# Fitting a minibinder to a bacterial CoA-binding domain

This site mixes two kinds of chemistry. Aromatic and aliphatic side chains, which favor burial, lie among arginines and lysines, which need water or polar partners. A binder has to cover the former without stranding the latter.

The target is a bacterial CoA-binding domain-containing protein: MPATPQGQFIDDIAGLRRVLQQTRSIAVVGLSANWNRPSYFAAKYMQTRGYRIIPVNPAYEEVLGEKCYPSLRAIPEPVDMVDVFRRPEEVPAIVDDAIAIGARTLWLQLGVIHPEAAAKAQAGGLDVVMDRCVKIEFARLFGGLNWVGVNTGVISAKRAGRSLPRPGA

The starting binder has 81 residues, forming two helices joined by a loop: SRRERLRRQMIEILKELERLEEEQYEADLEFEDLNLGFDYGDEDDDENVEKYKEYFKQFIKIEREMEELAREYRRLKRELQ

All structures and binding outcomes here come from computation, and none is measured. Each round alters the running best, initially the starting binder.

## Round 1: E22D and R74E

The binder's Glu22, in helix 1, has no stable target contact, while Arg74, in helix 2, hydrogen-bonds to the backbone of target Trp147. Relative to the running best, the pair leaves the predicted association about the same and is not kept. Asp22 remains free, and Glu74 only grazes target Trp147 and Val148, suggesting that the hydrogen bond is dispensable.

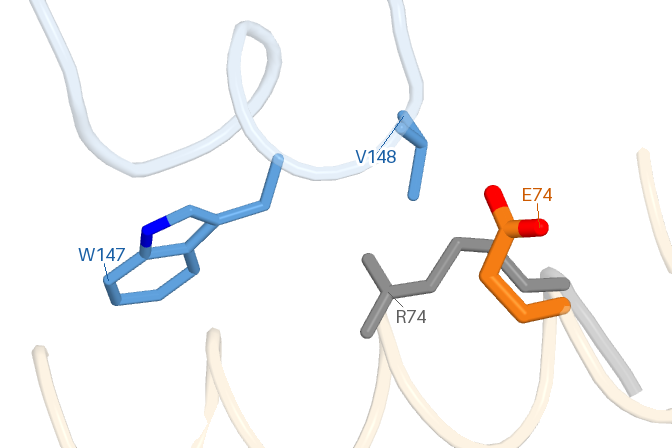
R74E beside target Trp147 and Val148, with the old side chain gray, the new one orange and target residues blue. These views use one predicted model apiece and draw its polar contacts as dashes; the text follows the consensus of the predictions, so the two can differ.

## Round 2: N35L and F38Y

The binder's Asn35, in helix 1, lacks a steady partner, and loop residue Phe38 rests on target Phe85 and Leu110. This variant is predicted to enhance affinity and becomes the running best. Leu35 now meets target Pro38 and Leu110, Tyr38 moves onto Pro38, and the binder's Tyr40 gains a hydrogen bond to the Leu110 backbone. Added nonpolar burial may help, though neither substitution can be credited alone.

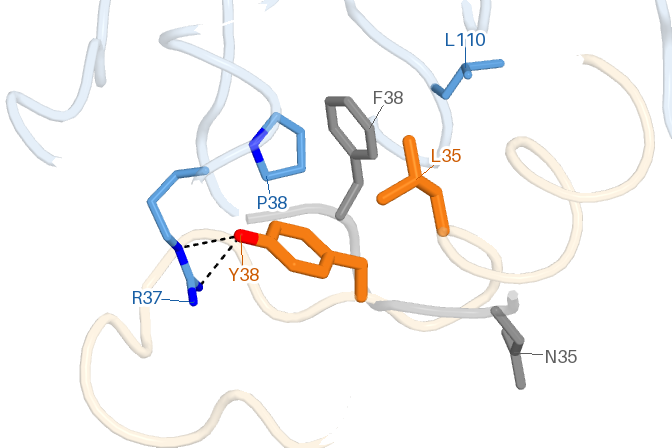
F38Y and N35L near target Arg37, Pro38 and Leu110, with the old binder overlaid on the new pose.

## Round 3: F56L

The binder's Phe56, in helix 2, lies against target Phe41. In the prediction, F56L is a large setback and is discarded. Leu56 still reaches Phe41 and adds target Trp35, but the binder's Glu21 loses a backbone hydrogen bond elsewhere. A branched side chain probably cannot replace the broad face of an aromatic ring here.

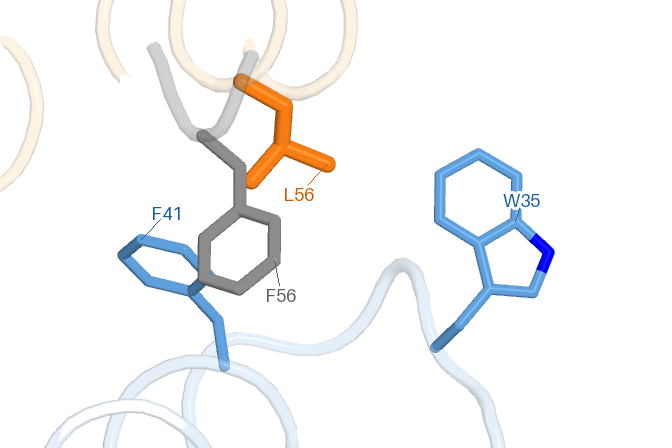
F56L with target Trp35 and Phe41.

## Round 4: D28E and E43L

The binder's Asp28, in helix 1, touches target Ile136 and forms a salt bridge with Arg140; loop residue Glu43 hydrogen-bonds to target Ser32. Together the substitutions greatly weaken predicted binding and are dropped. Glu28 keeps only Ile136, Leu43 lies against target Arg37, and the pose shifts. Losing either polar link could be responsible.

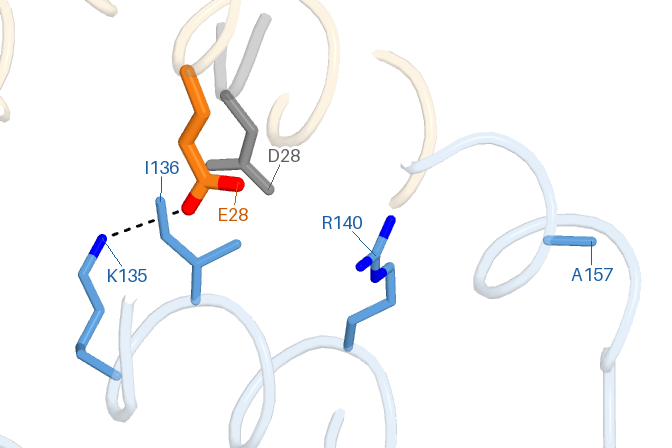
D28E among target Lys135, Ile136, Arg140 and Ala157.

## Round 5: D28L and L35W

The binder's Asp28 again starts against target Ile136 and Arg140, and Leu35 against target Pro38 and Leu110. Placing D28L and L35W in the binder sharply lowers modelled binding, so neither stays. No reliable pose emerges from which to read contacts. A lost charge pair or crowding by tryptophan are possibilities only.

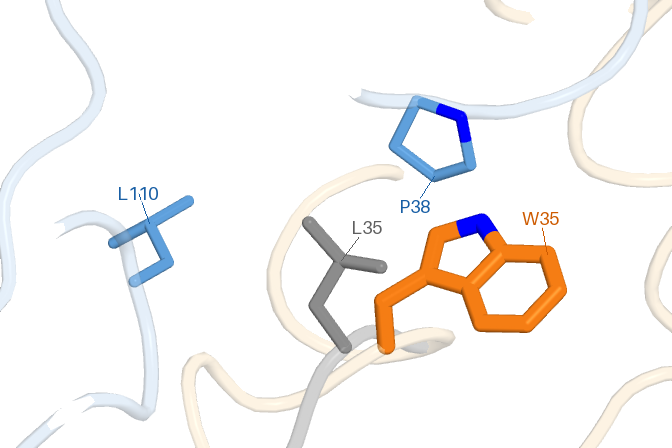
L35W near target Pro38 and Leu110, with the variant overlaid on the earlier design's pose.

## Round 6: L17I and E32K

In helix 1, Leu17 contacts target Leu145 and Val148, while Glu32 touches target Leu110 and Ala157 and hydrogen-bonds to the Lys158 backbone. Relative to the running best, the pair strengthens the predicted association and is carried forward. Ile17 settles on target Gly144 and Leu145, the binder's Leu14 joins it on Leu145, and Lys32 retains Leu110. Better packing around Leu145 is plausible, but the contributions cannot be separated.

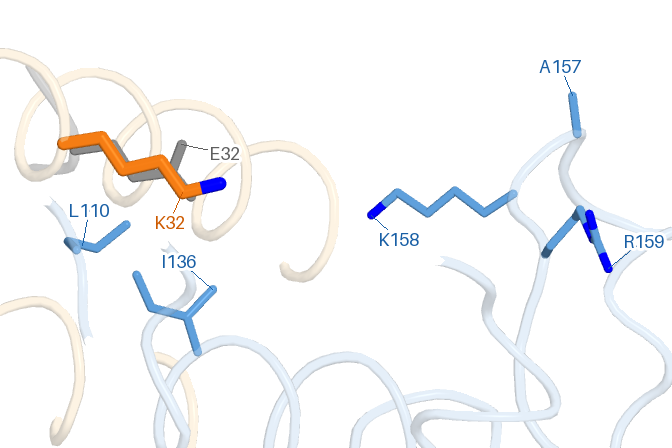
E32K with target Leu110, Ile136, Ala157, Lys158 and Arg159.

## Round 7: E21D

The binder's Glu21, in helix 1, lies along target Gly144 and Leu145 and hydrogen-bonds to the Leu145 backbone. The model classes E21D as affinity-reducing, and it is set aside. Asp21 trades those contacts for salt bridges with target Arg140 and Arg162. One methylene shorter, it apparently cannot reach the backbone, and the new charge pairs do not seem to compensate.

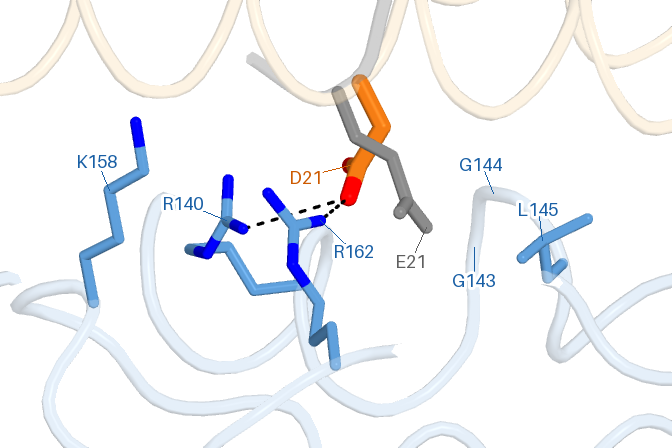
E21D near target Arg140, Gly144, Leu145 and Arg162.

## Round 8: E21R and D44N

The binder's Glu21 holds the target's Gly144 and Leu145 as before, and loop residue Asp44 pairs with target Arg37. The computed result is a setback, so both revert. Arg21 keeps Gly144 but hydrogen-bonds to the backbone of target Arg140 instead, while Asn44 only brushes Arg37. Losing the Leu145 bond echoes the previous round, although the missing loop charge may also matter.

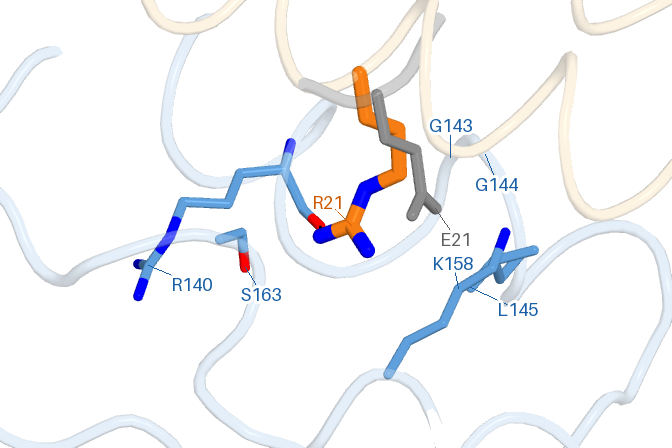
E21R near target Arg140, Gly144 and Leu145.

## Round 9: D42G

The binder's loop residue Asp42 makes only glancing contact with target Arg87. D42G greatly weakens predicted binding and is not retained. Gly42 forms a backbone hydrogen bond with target Arg37, but the pose shifts, and the binder's Asp39 loses Arg87 while Glu43 loses Arg37. Glycine's flexibility may unsettle the loop: a residue can matter while hardly touching the target.

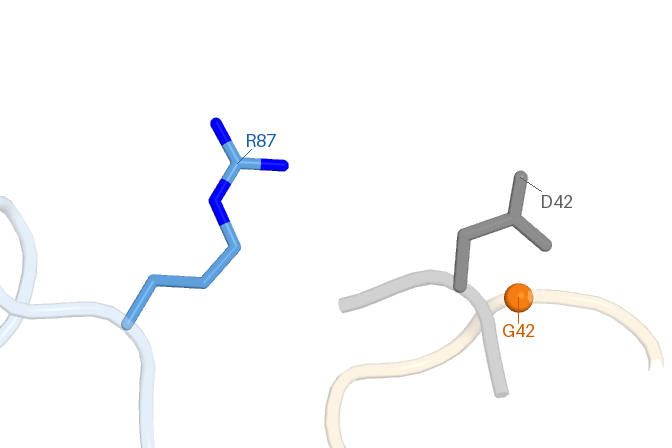
D42G beside target Arg87.

## Round 10: L35V

The binder's Leu35 rests on target Leu110. With L35V in the binder, modelled binding falls steeply, and leucine stays. Val35 finds no lasting contact, much like the original asparagine. Valine is probably too short, and it also favors helices less. This single substitution supports a role for Leu35 in round 2.

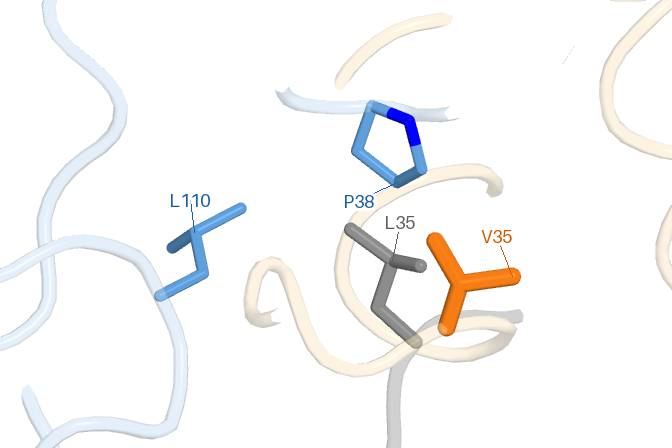
L35V with target Pro38 and Leu110.

## Round 11: F59D

The binder's Phe59, in helix 2, packs against target Phe41, Tyr45, Lys135 and Ala139. Relative to the running best, F59D strengthens the predicted association and is adopted. Asp59 keeps Phe41 and forms a salt bridge with Lys135, while the binder's Tyr55 also comes onto Phe41. The lysine likely gains more from a countercharge than from a neighboring ring.

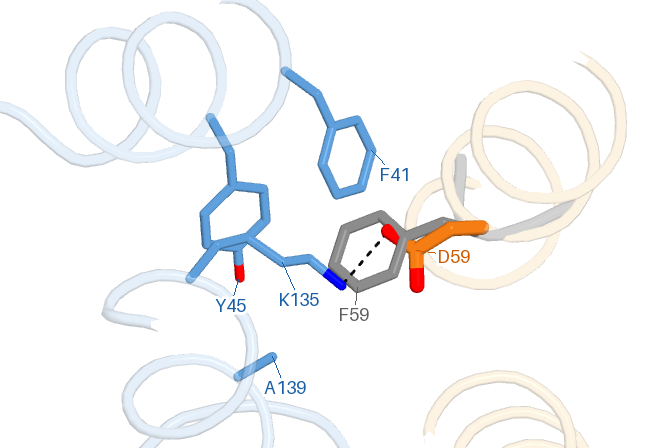
F59D among target Phe41, Tyr45, Lys135 and Ala139.

## Round 12: R19E and Y73F

The binder's Arg19, in helix 1, has no regular partner, and Tyr73, in helix 2, touches target Val148. The pair is computed to be roughly affinity-neutral and is not kept. Glu19 stays unengaged, while Phe73 retains Val148 and adds target Pro167. The ring seems sufficient without its hydroxyl.

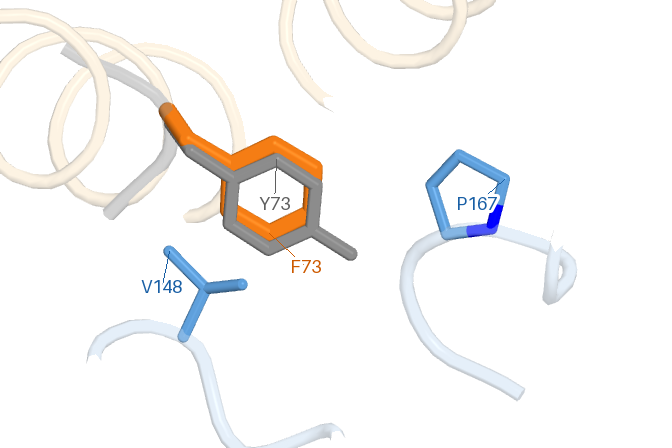
Y73F with target Val148 and Pro167.

## Round 13: I17F and Q24Y

In helix 1, Ile17 sits on target Gly144 and Leu145, and Gln24 skims target Lys135 and Ala139. The prediction is a large setback, and both are discarded. Phe17 keeps the same partners, Tyr24 hydrogen-bonds to Lys135 and packs against Ala139, and the binder's Glu21 leaves Gly144. The rings may crowd this face, but the contacts do not explain so large a loss.

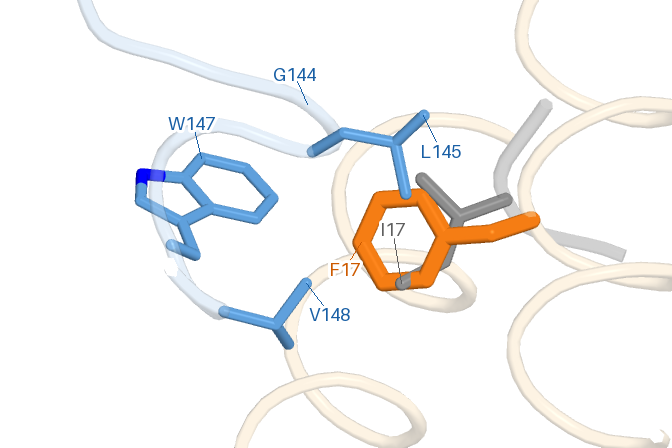
I17F near target Gly144, Leu145, Trp147 and Val148.

## Round 14: E43V and D59E

The binder's Glu43 packs and forms a salt bridge with target Arg37; Asp59 touches target Phe41 and pairs with Lys135. These substitutions weaken predicted binding and are dropped. Glu59 preserves both partners, whereas Val43 holds Arg37 only through a backbone hydrogen bond, and the binder's Asp44 loses its bridge too. The loop's lost charge pairs are the likelier cause, though neither change is isolated.

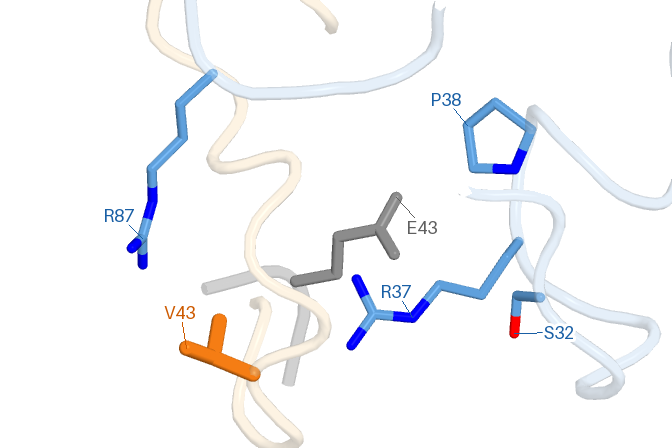
E43V with target Ser32, Arg37, Pro38 and Arg87.

## Round 15: E79Q

The binder's Glu79, near the end of helix 2, makes no persistent target contact. E79Q leaves modelled binding essentially as it is, and the running best stands. Gln79 is equally unengaged, so this charge probably matters little to the interface.

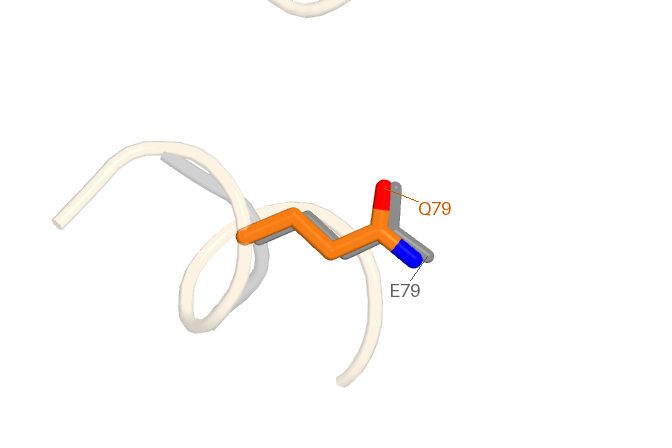
E79Q, with no target residue close enough to draw.

## Round 16: Y40D and E63V

The binder's loop residue Tyr40 contacts target Phe85, Arg86 and Val112 and hydrogen-bonds to the Leu110 backbone. Glu63, in helix 2, packs and hydrogen-bonds with target Tyr45 and pairs with Arg49. Relative to the running best, the predicted association is far weaker, so both revert. Asp40 bridges to target Arg86 and Arg87 but approaches the like-charged Glu90, while Val63 only grazes target Tyr45 and Trp147. Two well-matched anchors disappear, and either could explain the drop.

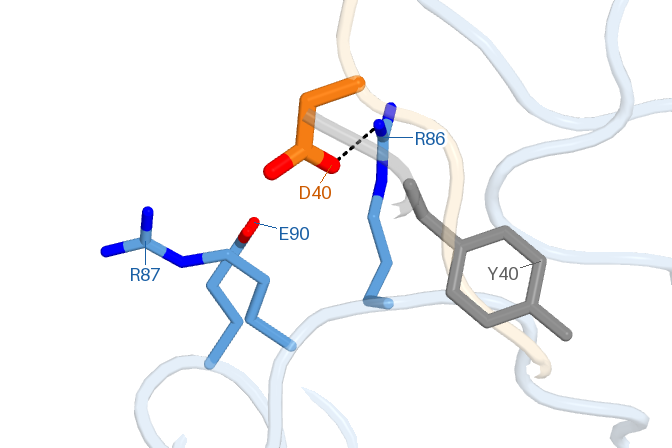
Y40D near target Arg86, Arg87 and Glu90, with the old binder overlaid on the new pose.

## Round 17: V49Y and E63K

In helix 2, Val49 lightly touches target Asn36 and Arg37, and Glu63 engages target Tyr45 and Arg49. The variant is predicted to reduce affinity greatly and is set aside. The binder's Tyr49 packs and hydrogen-bonds with Asn36. Lys63 still touches Tyr45 but loses the hydrogen bond and brings positive charge close to Arg49. Repulsion is a plausible cause, though V49Y may contribute.

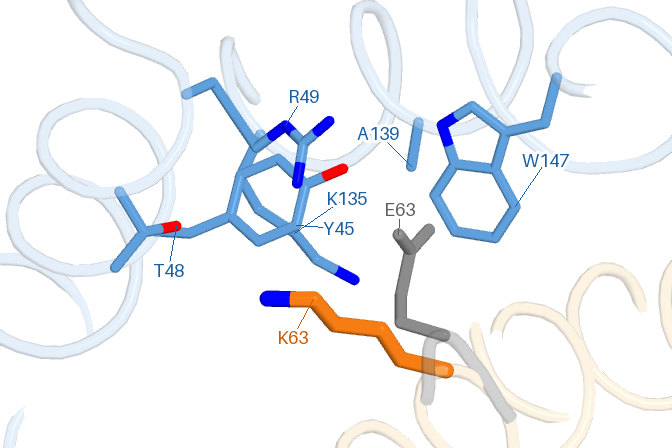
E63K near target Tyr45, Arg49, Lys135 and Trp147.

## Round 18: K15R and Y40H

The binder's Lys15, in helix 1, brushes target Leu164, while Tyr40 engages target Phe85, Arg86, Leu110 and Val112. The computed outcome is a large setback, and neither is kept. Arg15 has no steady partner, His40 touches only target Arg87, and the pose shifts. Since Lys15 contributes little contact, the lost tyrosine is the stronger suspect, consistent with round 16.

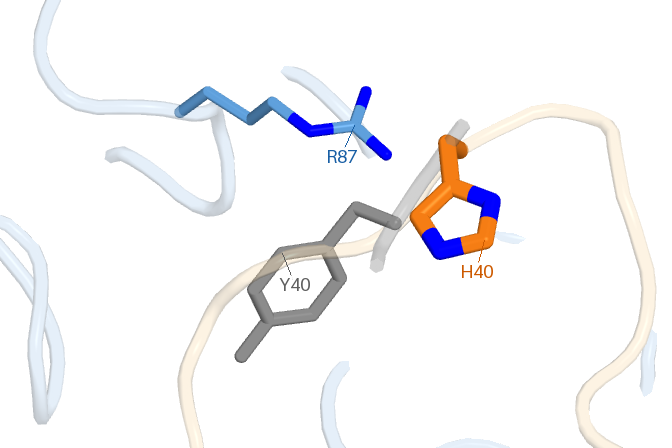
Y40H beside target Arg87, with the old binder overlaid on the new pose.

## The resulting design

The overall best comes from round 11 and carries L17I, E32K, N35L, F38Y and F59D. It is predicted to bind far better than the start, with a confidently modelled interface.

Its sequence is: SRRERLRRQMIEILKEIERLEEEQYEADLEFKDLLLGYDYGDEDDDENVEKYKEYFKQDIKIEREMEELAREYRRLKRELQ

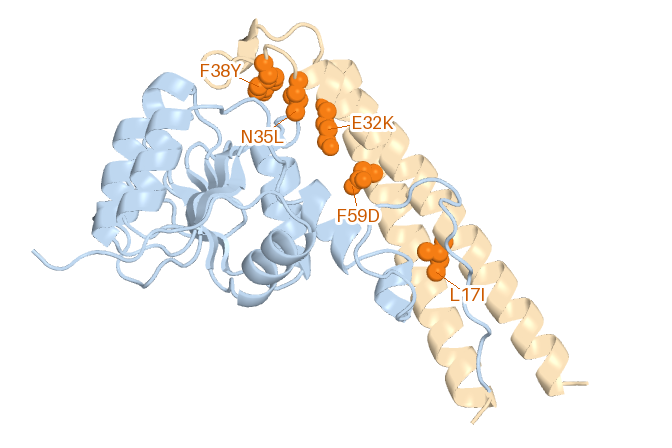
The final complex, with the target pale blue, the binder pale orange and side chains that differ from the start as orange spheres.

## What this target wants from a binder

Along helix 1, the predictions favor aliphatic side chains at binder positions 14 and 17 against target Leu145, a glutamate at 21 that reaches its backbone, and a leucine at 35 against target Leu110. Asp28 beside target Ile136 appears worth keeping, although it is only ever changed alongside another residue.

In the loop, they favor Tyr38 on target Pro38 and Tyr40 across target Phe85, Arg86 and Val112. Acidic binder residues meet the target's arginines, Asp39 facing Arg87 and Glu43 and Asp44 facing Arg37, with Asp42 perhaps steadying the arrangement.

Along helix 2, they favor Phe56 on target Phe41, Asp59 opposite target Lys135, and Glu63 between target Tyr45 and Arg49. Binder positions 19, 22, 74 and 79 tolerate the changes tried, as does 73 with its ring preserved.

The predictions argue against shortening binder residues 21, 35 or 56 and against glycine at 42. Paired substitutions also caution against replacing Tyr40, removing the loop's acids, putting positive charge at 63 or adding bulk at 17, 24 and 35. New salt bridges look most useful when the existing packing and backbone hydrogen bonds largely survive.